Target, a zinc-finger-containing protein from Xenorhabdus (possibly one domain of it): DIPMGSLADKKTRQARVSAHRYFDDVVRSRNLERTEAYQWLARQLDISFNTCHFGWFDTDMCKKAESICRRFK
Binder, a nanobody, the first template: QVQLVESGGGLVQAGGSLRLSCAASRRTDDLAAVAWFRQAPGKEREFVAKIRIYSDKTTYGDSVKGRFTISRDKGKNTVYLQMDSLKPEDTAVYYCAANTFVPRTTNADDYQYWGQGTQVTVSS

Modelled complex:
């Protein structure tokens, strides 16, 4: 009895948390400043720094970001 | 493994300029920091300059601040050191160094990869 929008929001939120966790691992392992790490990630995703924000990523972008961070760490 | 190769060293008169290049064997995007160090005979390695690859933020040693500029070509595997207003005191072997992480200090011992060095000689 869960609305489709509510289910999609949960899946997206879960994807964001997962991607952010791997991103945090890159920040720590590479001793990066947070802004610097977002500049790196934006370049990897081929998007502008100003739009590189996990809260704005859909599920597919989150999966792409996670894959990049996992490989890079 | 990352291999670093310096070039551009040579003999130059005081007041002159040189540009050093550091070519990396793989994309600089895999490196978080690249730095230049120098060593004169009988002295310890001295930090010269560092560039943080992902932000392009730069840091300079006090003795070269205002005279040297570290830079890189985006999308290329090359970092540069532009040396202006050279002094005899700048005479040294210049080394390129790099890490996959940003070193916490300017200590040479914190760097993972090193080039073979290129000689810079500044005559009076």
């Amino acid at each position: 009895d869960i609305p489709m929008g509510s289910l999609a929001d949960k899946k997206t939120r879960q994807a964001r948390v997962s991607a952010h966790r791997y991103f945090d691992d890159v920040v720590r392992s590479r001793n990066l400043e947070r802004t610097e790490a977002y500049q790196w990630l934006a370049r990897q995703l081929d998007i502008s720094f100003n739009t590189c924000h996990f809260g704005w990523f859909d599920t597919d972008m989150c999966k792409k970001a996670e894959s990049i961070c996992r490989r890079f760490k | 493994q990352v291999q670093l190769v310096e070039s551009g060293g040579g003999l130059v008169q005081a007041g002159g300029s040189l540009r050093l290049s550091c070519a990396a064997s793989r994309r600089t995007d895999d490196l978080a920091a690249v730095a230049w160090f120098r060593q004169a005979p009988g002295k310890e390695r001295e930090f010269v300059a560092k560039i943080r690859i992902y932000s392009d933020k730069t840091t300079y040693g006090d003795s070269v601040k205002g005279r040297f500029t570290i830079s890189r070509d985006k999308g290329k595997n090359t970092v540069y050191l532009q040396m202006d207003s050279l002094k005899p005191e700048d005479t040294a072997v210049y080394y390129c160094a790099a890490n996959t992480f940003v070193p916490r200090t300017t200590n040479a011992d914190d760097y993972q990869y090193w080039g073979q060095g290129t000689q810079v000689t500044v005559s009076s």

Both chains are numbered sequentially, so the nanobody positions follow no antibody numbering scheme. Everything said here about structure and binding comes from computer prediction; nothing was measured.

The modelled site on the target was a helical surface with a short loop beside it. S29 and R30 led into the loop residues N31, L32 and E33, and then came E36, Q39, W40, R43 and Q44 on a helix, with F72 near the chain's end. It offered two acidic residues (E33, E36), a greasy patch (L32, W40, F72) and exposed backbone around R30 and N31.

The template met this surface with three loops. In CDR1, D30 made a backbone hydrogen bond to the target's R30. In CDR2, R52 formed a salt bridge with E36 and lay against E33, K57 formed a salt bridge with E33, Y54 packed on L32, E36, W40 and F72, and S55 sat against E36. In CDR3, the backbones of T100 and V102 hydrogen-bonded to R30 and N31, and F101 packed on R30. One blemish was framework R72, which sat close to the target's R43, a like charge.

The first variant carried one CDR3 mutation, P103G. It left the nanobody a far weaker predicted binder, and the template stayed. P103 had only a marginal contact with N31, so little direct contact was at stake. The model gave no reliable placement for the variant, so its new contacts cannot be read. Glycine is much more flexible than proline, and a looser CDR3 may have been the cost.

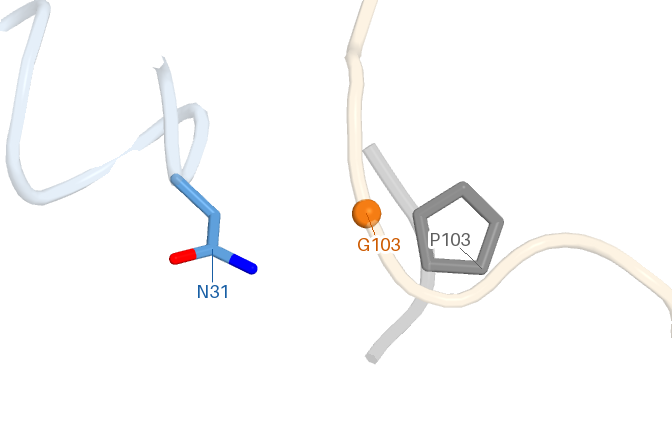
Close-up of P103G, with the old side chain gray, the new one orange and the target's N31 blue. Only one of the repeated predictions is pictured each time, with dashes for its possible hydrogen bonds; the description keeps to bonds found in a majority of the models.

The next variant combined A32R in CDR1, S55I in CDR2 and V102K in CDR3. Basically, the trio pushed predicted binding sharply downward, and the template was kept. A32 had lightly approached R30, L32 and E36, S55 had packed on E36, and V102 had packed on N31 beside its backbone bonds. No dependable pose came back. Two new positive charges near the target's R30 may have hurt, but the three mutations cannot be separated.

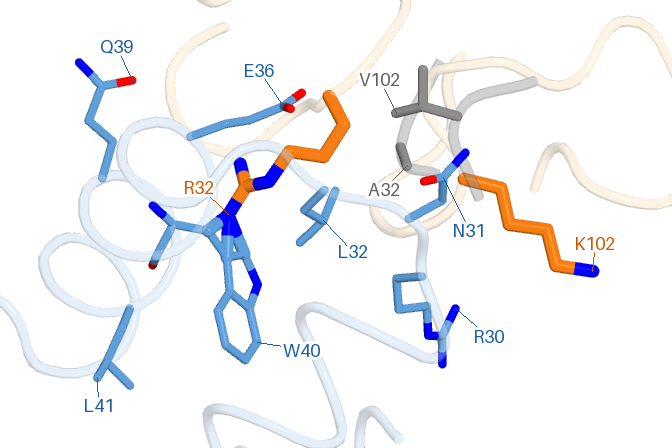
Close-up of A32R and V102K, with the target's R30, N31, L32, E36, Q39, W40 and L41.

S55T in CDR2 was then paired with R104T in CDR3. Regarding the target, the S55T, R104T variant was predicted to be a worse binder than the running best, so neither mutation was carried forward. T55 still packed on E36, and T104 kept the same faint contact with N31 that R104 had. The one recorded loss was at neighbouring Y54, which no longer packed on F72. That may account for some of the drop, though not for which mutation caused it.

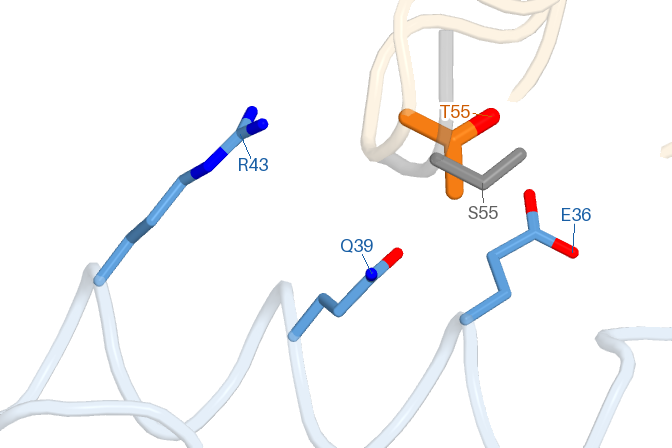
Close-up of S55T, with the target's E36, Q39 and R43.

Next came D30I in CDR1 with R52K in CDR2. The pair left the nanobody a weaker binder by prediction, and the template was unchanged. I30 kept the backbone hydrogen bond to R30, as a bond made by the main chain can survive a change of side chain. K52 kept the positive charge and formed salt bridges with both E33 and E36. On paper that looks like a gain, so the contacts do not explain the result.

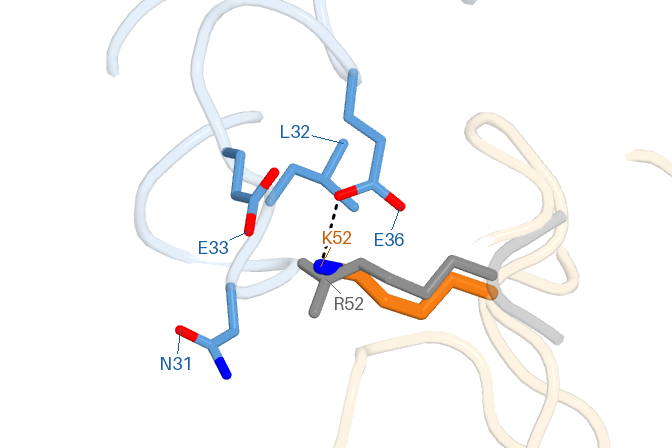
Close-up of R52K, with the target's N31, L32, E33 and E36.

R52A tested the same CDR2 position alone. Basically, R52A pushed predicted binding far downward, and R52 stayed in the template. R52 had bridged to E36 and packed on E33; alanine is small and uncharged and can do neither job well. The model no longer placed the nanobody with any confidence, which fits the idea that this arginine helped anchor it to the acidic patch.

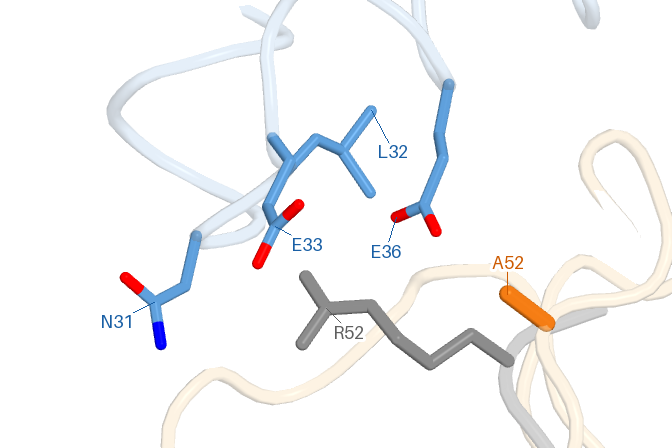
Close-up of R52A, with the target's N31, L32, E33 and E36.

D29S in CDR1 was joined with R52M in CDR2. Regarding the target, the D29S, R52M variant was expected to be a far worse binder than the running best, and it was dropped. D29 had only grazed R43 and F72, while R52 held the salt bridge to E36. Methionine has length but no charge, so the missing charge is a plausible cause. D29S changed alongside it, however, and the pose was again unreliable.

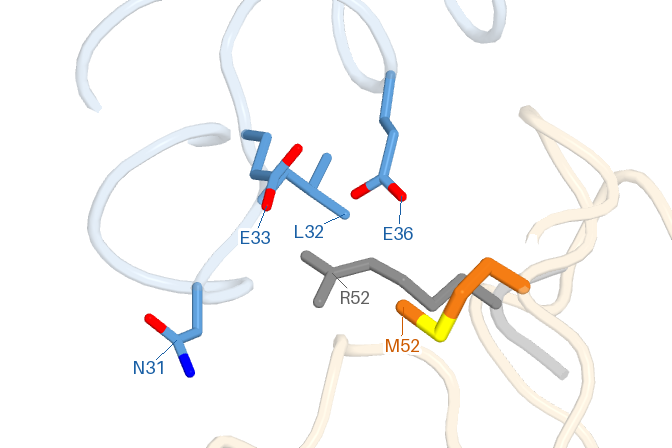
Close-up of R52M, with the target's N31, L32, E33 and E36.

Y54N in CDR2 came together with T100E in CDR3. The two mutations left the nanobody a much weaker predicted binder, and the template held. Y54 had covered L32, E36, W40 and F72 with its ring, and asparagine is smaller, polar and not aromatic. T100 had given a backbone hydrogen bond to R30. With no trustworthy pose, the loss of the aromatic ring is only a likely contributor, and the share due to T100E is unknown.

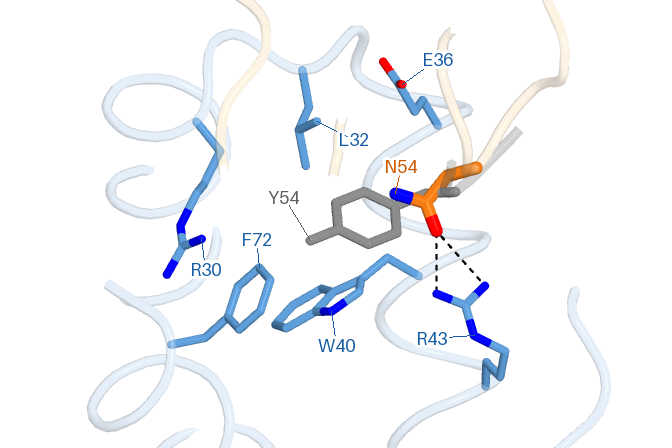
Close-up of Y54N, with the target's R30, L32, E36, W40, R43 and F72.

D30I then returned, this time without R52K. Basically, D30I pushed predicted binding upward, and it became part of the template. The backbone hydrogen bond to R30 was there before and after, and no other contact change was recorded, so the contacts do not say why isoleucine did better. The comparison is still useful: D30I was favorable alone but not with R52K, which suggests that lysine at 52 was the harmful half of that earlier pair.

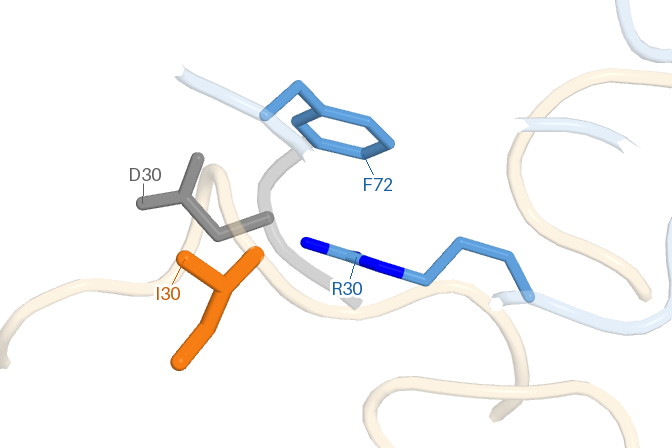
Close-up of D30I, with the target's R30 and F72.

A33Q, also in CDR1, followed. Regarding the target, the A33Q variant was predicted to be about as good a binder as the running best, so the template did not change. Neither A33 nor Q33 had a steady contact with the target. R104 did lose its packing on N31, apparently at little cost. A position facing away from the interface would be expected to tolerate such a swap.

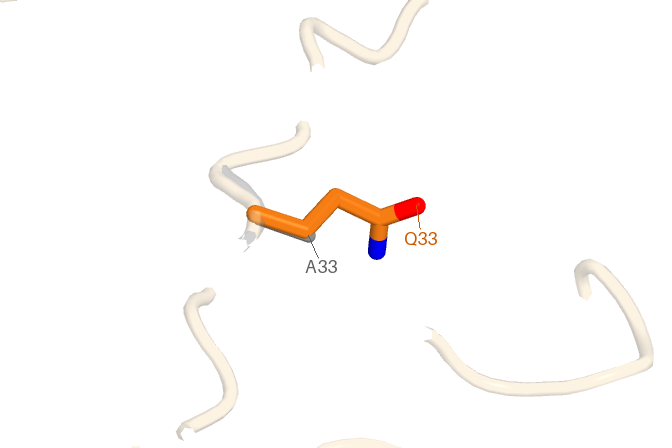
Close-up of A33Q, where no target residue is close enough to be drawn.

Y54R in CDR2 was combined with R104Y in CDR3. This left the nanobody a far weaker binder in the predictions, and both mutations were discarded. Y54 had packed on L32, E36, W40 and F72, and R104 on N31. Arginine could in principle pair with E36, but it brings a charge to a patch rich in greasy side chains, which may be a poor trade. The pose was too uncertain to check this, or to separate the two changes.

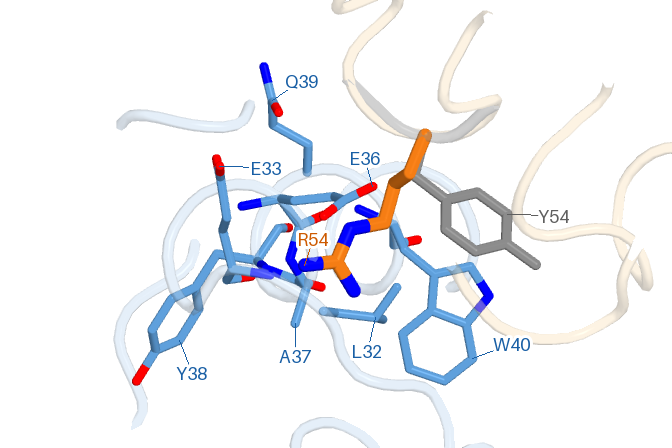
Close-up of Y54R, laid onto the earlier design's pose, with the target's L32, E33, E36, A37, Y38, Q39 and W40.

A32L in CDR1 and F101Y in CDR3 were tried together. Basically, the pair pushed predicted binding upward, and both mutations entered the template. A32 had barely reached the target's L32; the new leucine packed on R30, L32 and F72. Y101 packed on R30 just as F101 had. I30 now packed on F72 but lost its backbone bond to R30, and Y54 moved from L32 and F72 toward Q39 and R43. The larger greasy side chain at 32 is the likelier source of the gain, though neither mutation was tested alone.

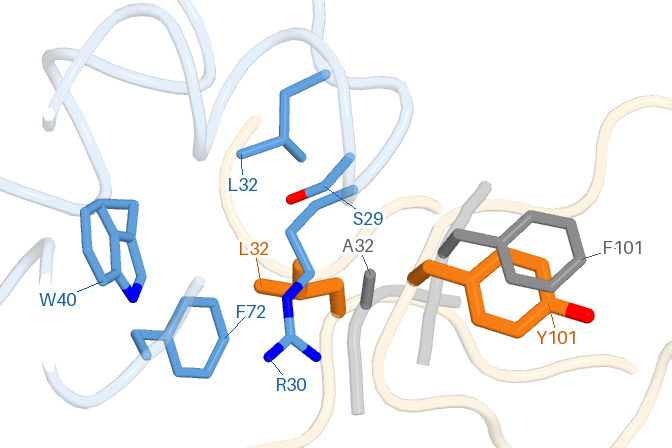
Close-up of A32L and F101Y, with the target's S29, R30, L32, W40 and F72.

Three mutations came next: I30T in CDR1 with S55T and K57V in CDR2. Regarding the target, this variant was modelled as a far worse binder than the running best, and the template stood. K57 had formed a salt bridge with E33, and V57 had no steady contact at all. T30 only brushed F72, where I30 had packed, and R52 lost its packing on E33. T55 still lay against E36. Losing the charge at 57 is a reasonable suspect, but not an isolated one.

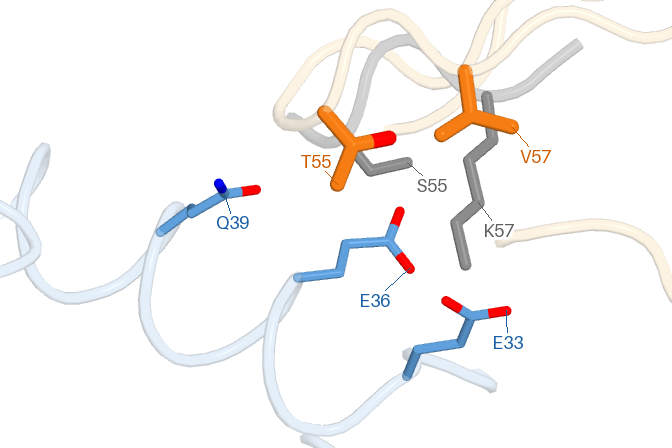
Close-up of S55T and K57V, with the target's E33, E36 and Q39.

I53L in CDR2 was combined with Y101R and V102I in CDR3. The trio left the nanobody a stronger predicted binder, and all three mutations were carried forward. R101 still packed on R30 and added a side-chain hydrogen bond to the backbone of S29. I102 kept the backbone bonds to R30 and N31 and spread its packing from N31 to L32 and E36. R52 gained a salt bridge with E33, while I30 lost its packing on F72. Position 53 had no steady contact either way. The extra reach at 101 and 102 may explain the gain, with the shares unknown.

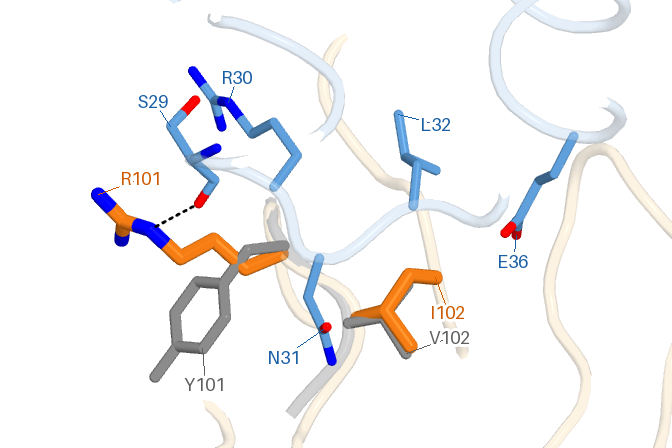
Close-up of V102I and Y101R, with the target's S29, R30, N31, L32 and E36.

L32P changed the recently improved CDR1 position. Basically, L32P pushed predicted binding steeply downward, and the leucine was kept. The binder's L32 had packed on the target's R30, L32 and F72; proline only skimmed L32 and E36. R52 also lost its salt bridge with E33, and Y54 its hydrogen bond to Q44, though Y54 picked up packing on L32 and E36. Proline is shorter and more rigid than leucine, which probably cost the greasy contact.

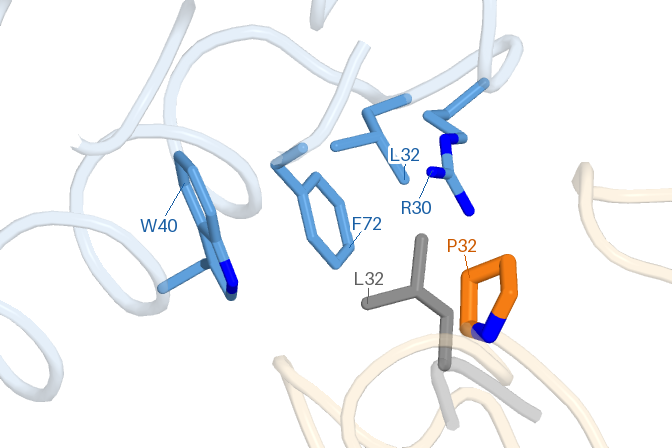
Close-up of L32P, with the target's R30, L32, W40 and F72.

S55R placed a positive charge in CDR2, opposite the glutamates. Regarding the target, the S55R variant was predicted to be a worse binder than the running best, so S55 remained. This is a good lesson in caution, because R55 did form a salt bridge with E33 and packed on both E33 and E36. Meanwhile Y54 lost its hydrogen bond to Q44 and R104 its hydrogen bond to N31. The new, bulkier side chain may have disturbed its neighbours by more than its own contact was worth.

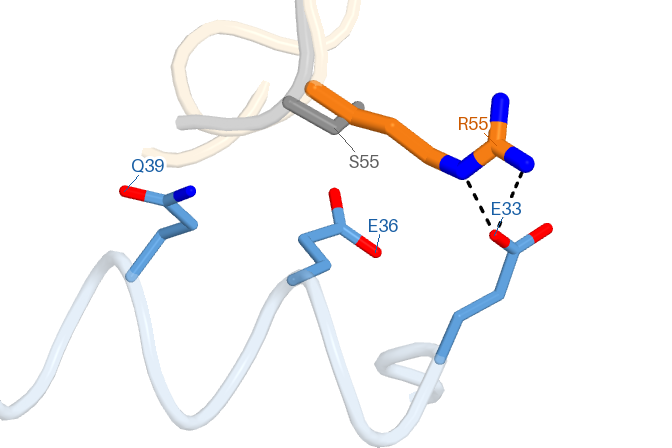
Close-up of S55R, with the target's E33, E36 and Q39.

Y54W in CDR2 was paired with R104H in CDR3. The pair left the nanobody a far weaker binder by prediction, and the template was retained. W54 still packed on W40 and R43, and added E36 and Q39, but it lost tyrosine's hydrogen bond to Q44. H104 kept both the hydrogen bond and the packing at N31. Elsewhere, R52 lost its salt bridge and packing with E33, and R101 its packing on R30. Aromatic bulk at 54 therefore did not seem to be enough, though R104H may share the blame.

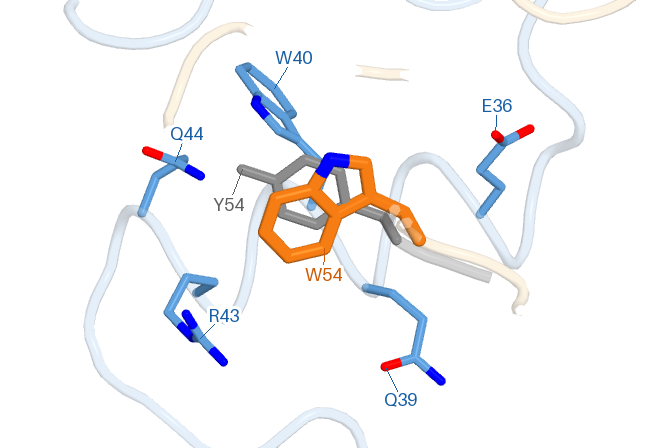
Close-up of Y54W, with the target's E36, Q39, W40, R43 and Q44.

R104K tested position 104 by itself. Basically, R104K pushed predicted binding nowhere to speak of, and the template kept its arginine. K104 still packed on N31 but no longer hydrogen-bonded to it. Both side chains are long and positively charged, and that one hydrogen bond appears to have been worth little.

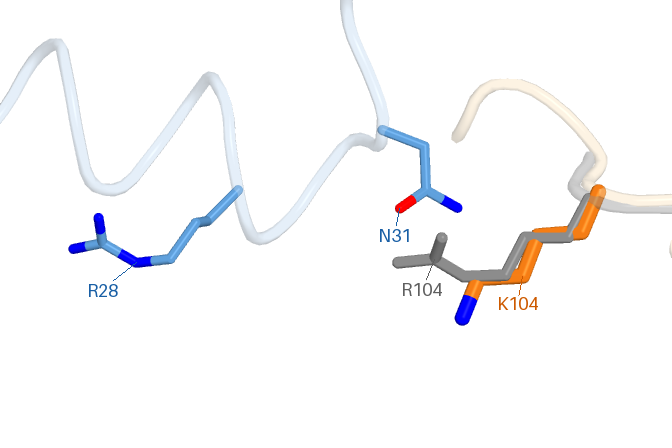
Close-up of R104K, with the target's R28 and N31.

The last variant joined R52E in CDR2 with I102T in CDR3. Regarding the target, it was expected to be a far worse binder than the running best, and it was set aside. R52 had formed salt bridges with E33 and E36; E52 instead sat close to E36, a like charge. I102 had packed on N31, L32 and E36, and T102 had only weak contact with R30 and N31. R104 gained a salt bridge with E36, which did not rescue the variant. Reversing the charge at 52 is the plainest suspect, but the weakened position 102 changed with it.

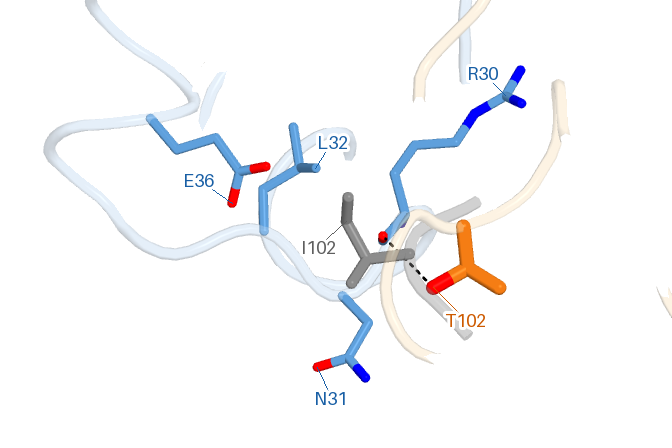
Close-up of I102T, with the target's R30, N31, L32 and E36.

The best design overall was therefore the template that came out of the I53L, Y101R, V102I variant. It differed from the first template by D30I, A32L, I53L, F101R and V102I, and it was predicted to be a far better binder: QVQLVESGGGLVQAGGSLRLSCAASRRTDILLAVAWFRQAPGKEREFVAKIRLYSDKTTYGDSVKGRFTISRDKGKNTVYLQMDSLKPEDTAVYYCAANTRIPRTTNADDYQYWGQGTQVTVSS

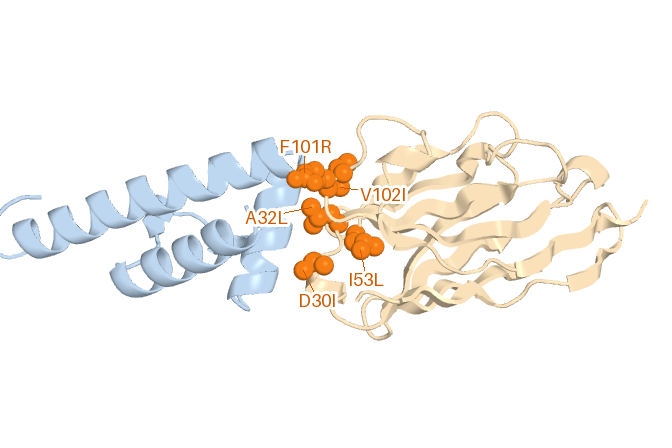
The whole final complex, with the target pale blue, the binder pale orange and the side chains that differ from the start shown as orange spheres.

What did this target want from a binder, as far as the predictions go? First, they favored positive charge facing E33 and E36. Arginine at 52 was the clearest case: alanine alone was far worse, and lysine, methionine and glutamate all appeared in variants that lost ground. K57 seemed to do similar work on E33, though its only replacement came in a group. More charge was not automatically better, since S55R fared worse, and the small serine at 55 was never improved upon.

Second, they favored greasy side chains of the right shape against L32 and F72. Leucine at 32 suited the site and proline did not, while isoleucine at 30 helped even without a clear contact to credit. At 54, tyrosine outlasted asparagine, arginine and tryptophan, each tried with a partner mutation; its ring and its hydrogen bond to Q44 may both matter.

Third, they favored a CDR3 that keeps its backbone bonds to R30 and N31. Isoleucine at 102 and arginine at 101 came in with a gain, lysine and threonine at 102 with large losses, and all of these were grouped. P103 is best left alone, since glycine there was far worse by itself. Positions 33 and 104 looked more forgiving, at least toward A33Q and R104K. The things to avoid are removing or reversing the charge at 52, putting proline at 32, loosening CDR3 at 103, and assuming that one new salt bridge will pay for disturbed neighbours.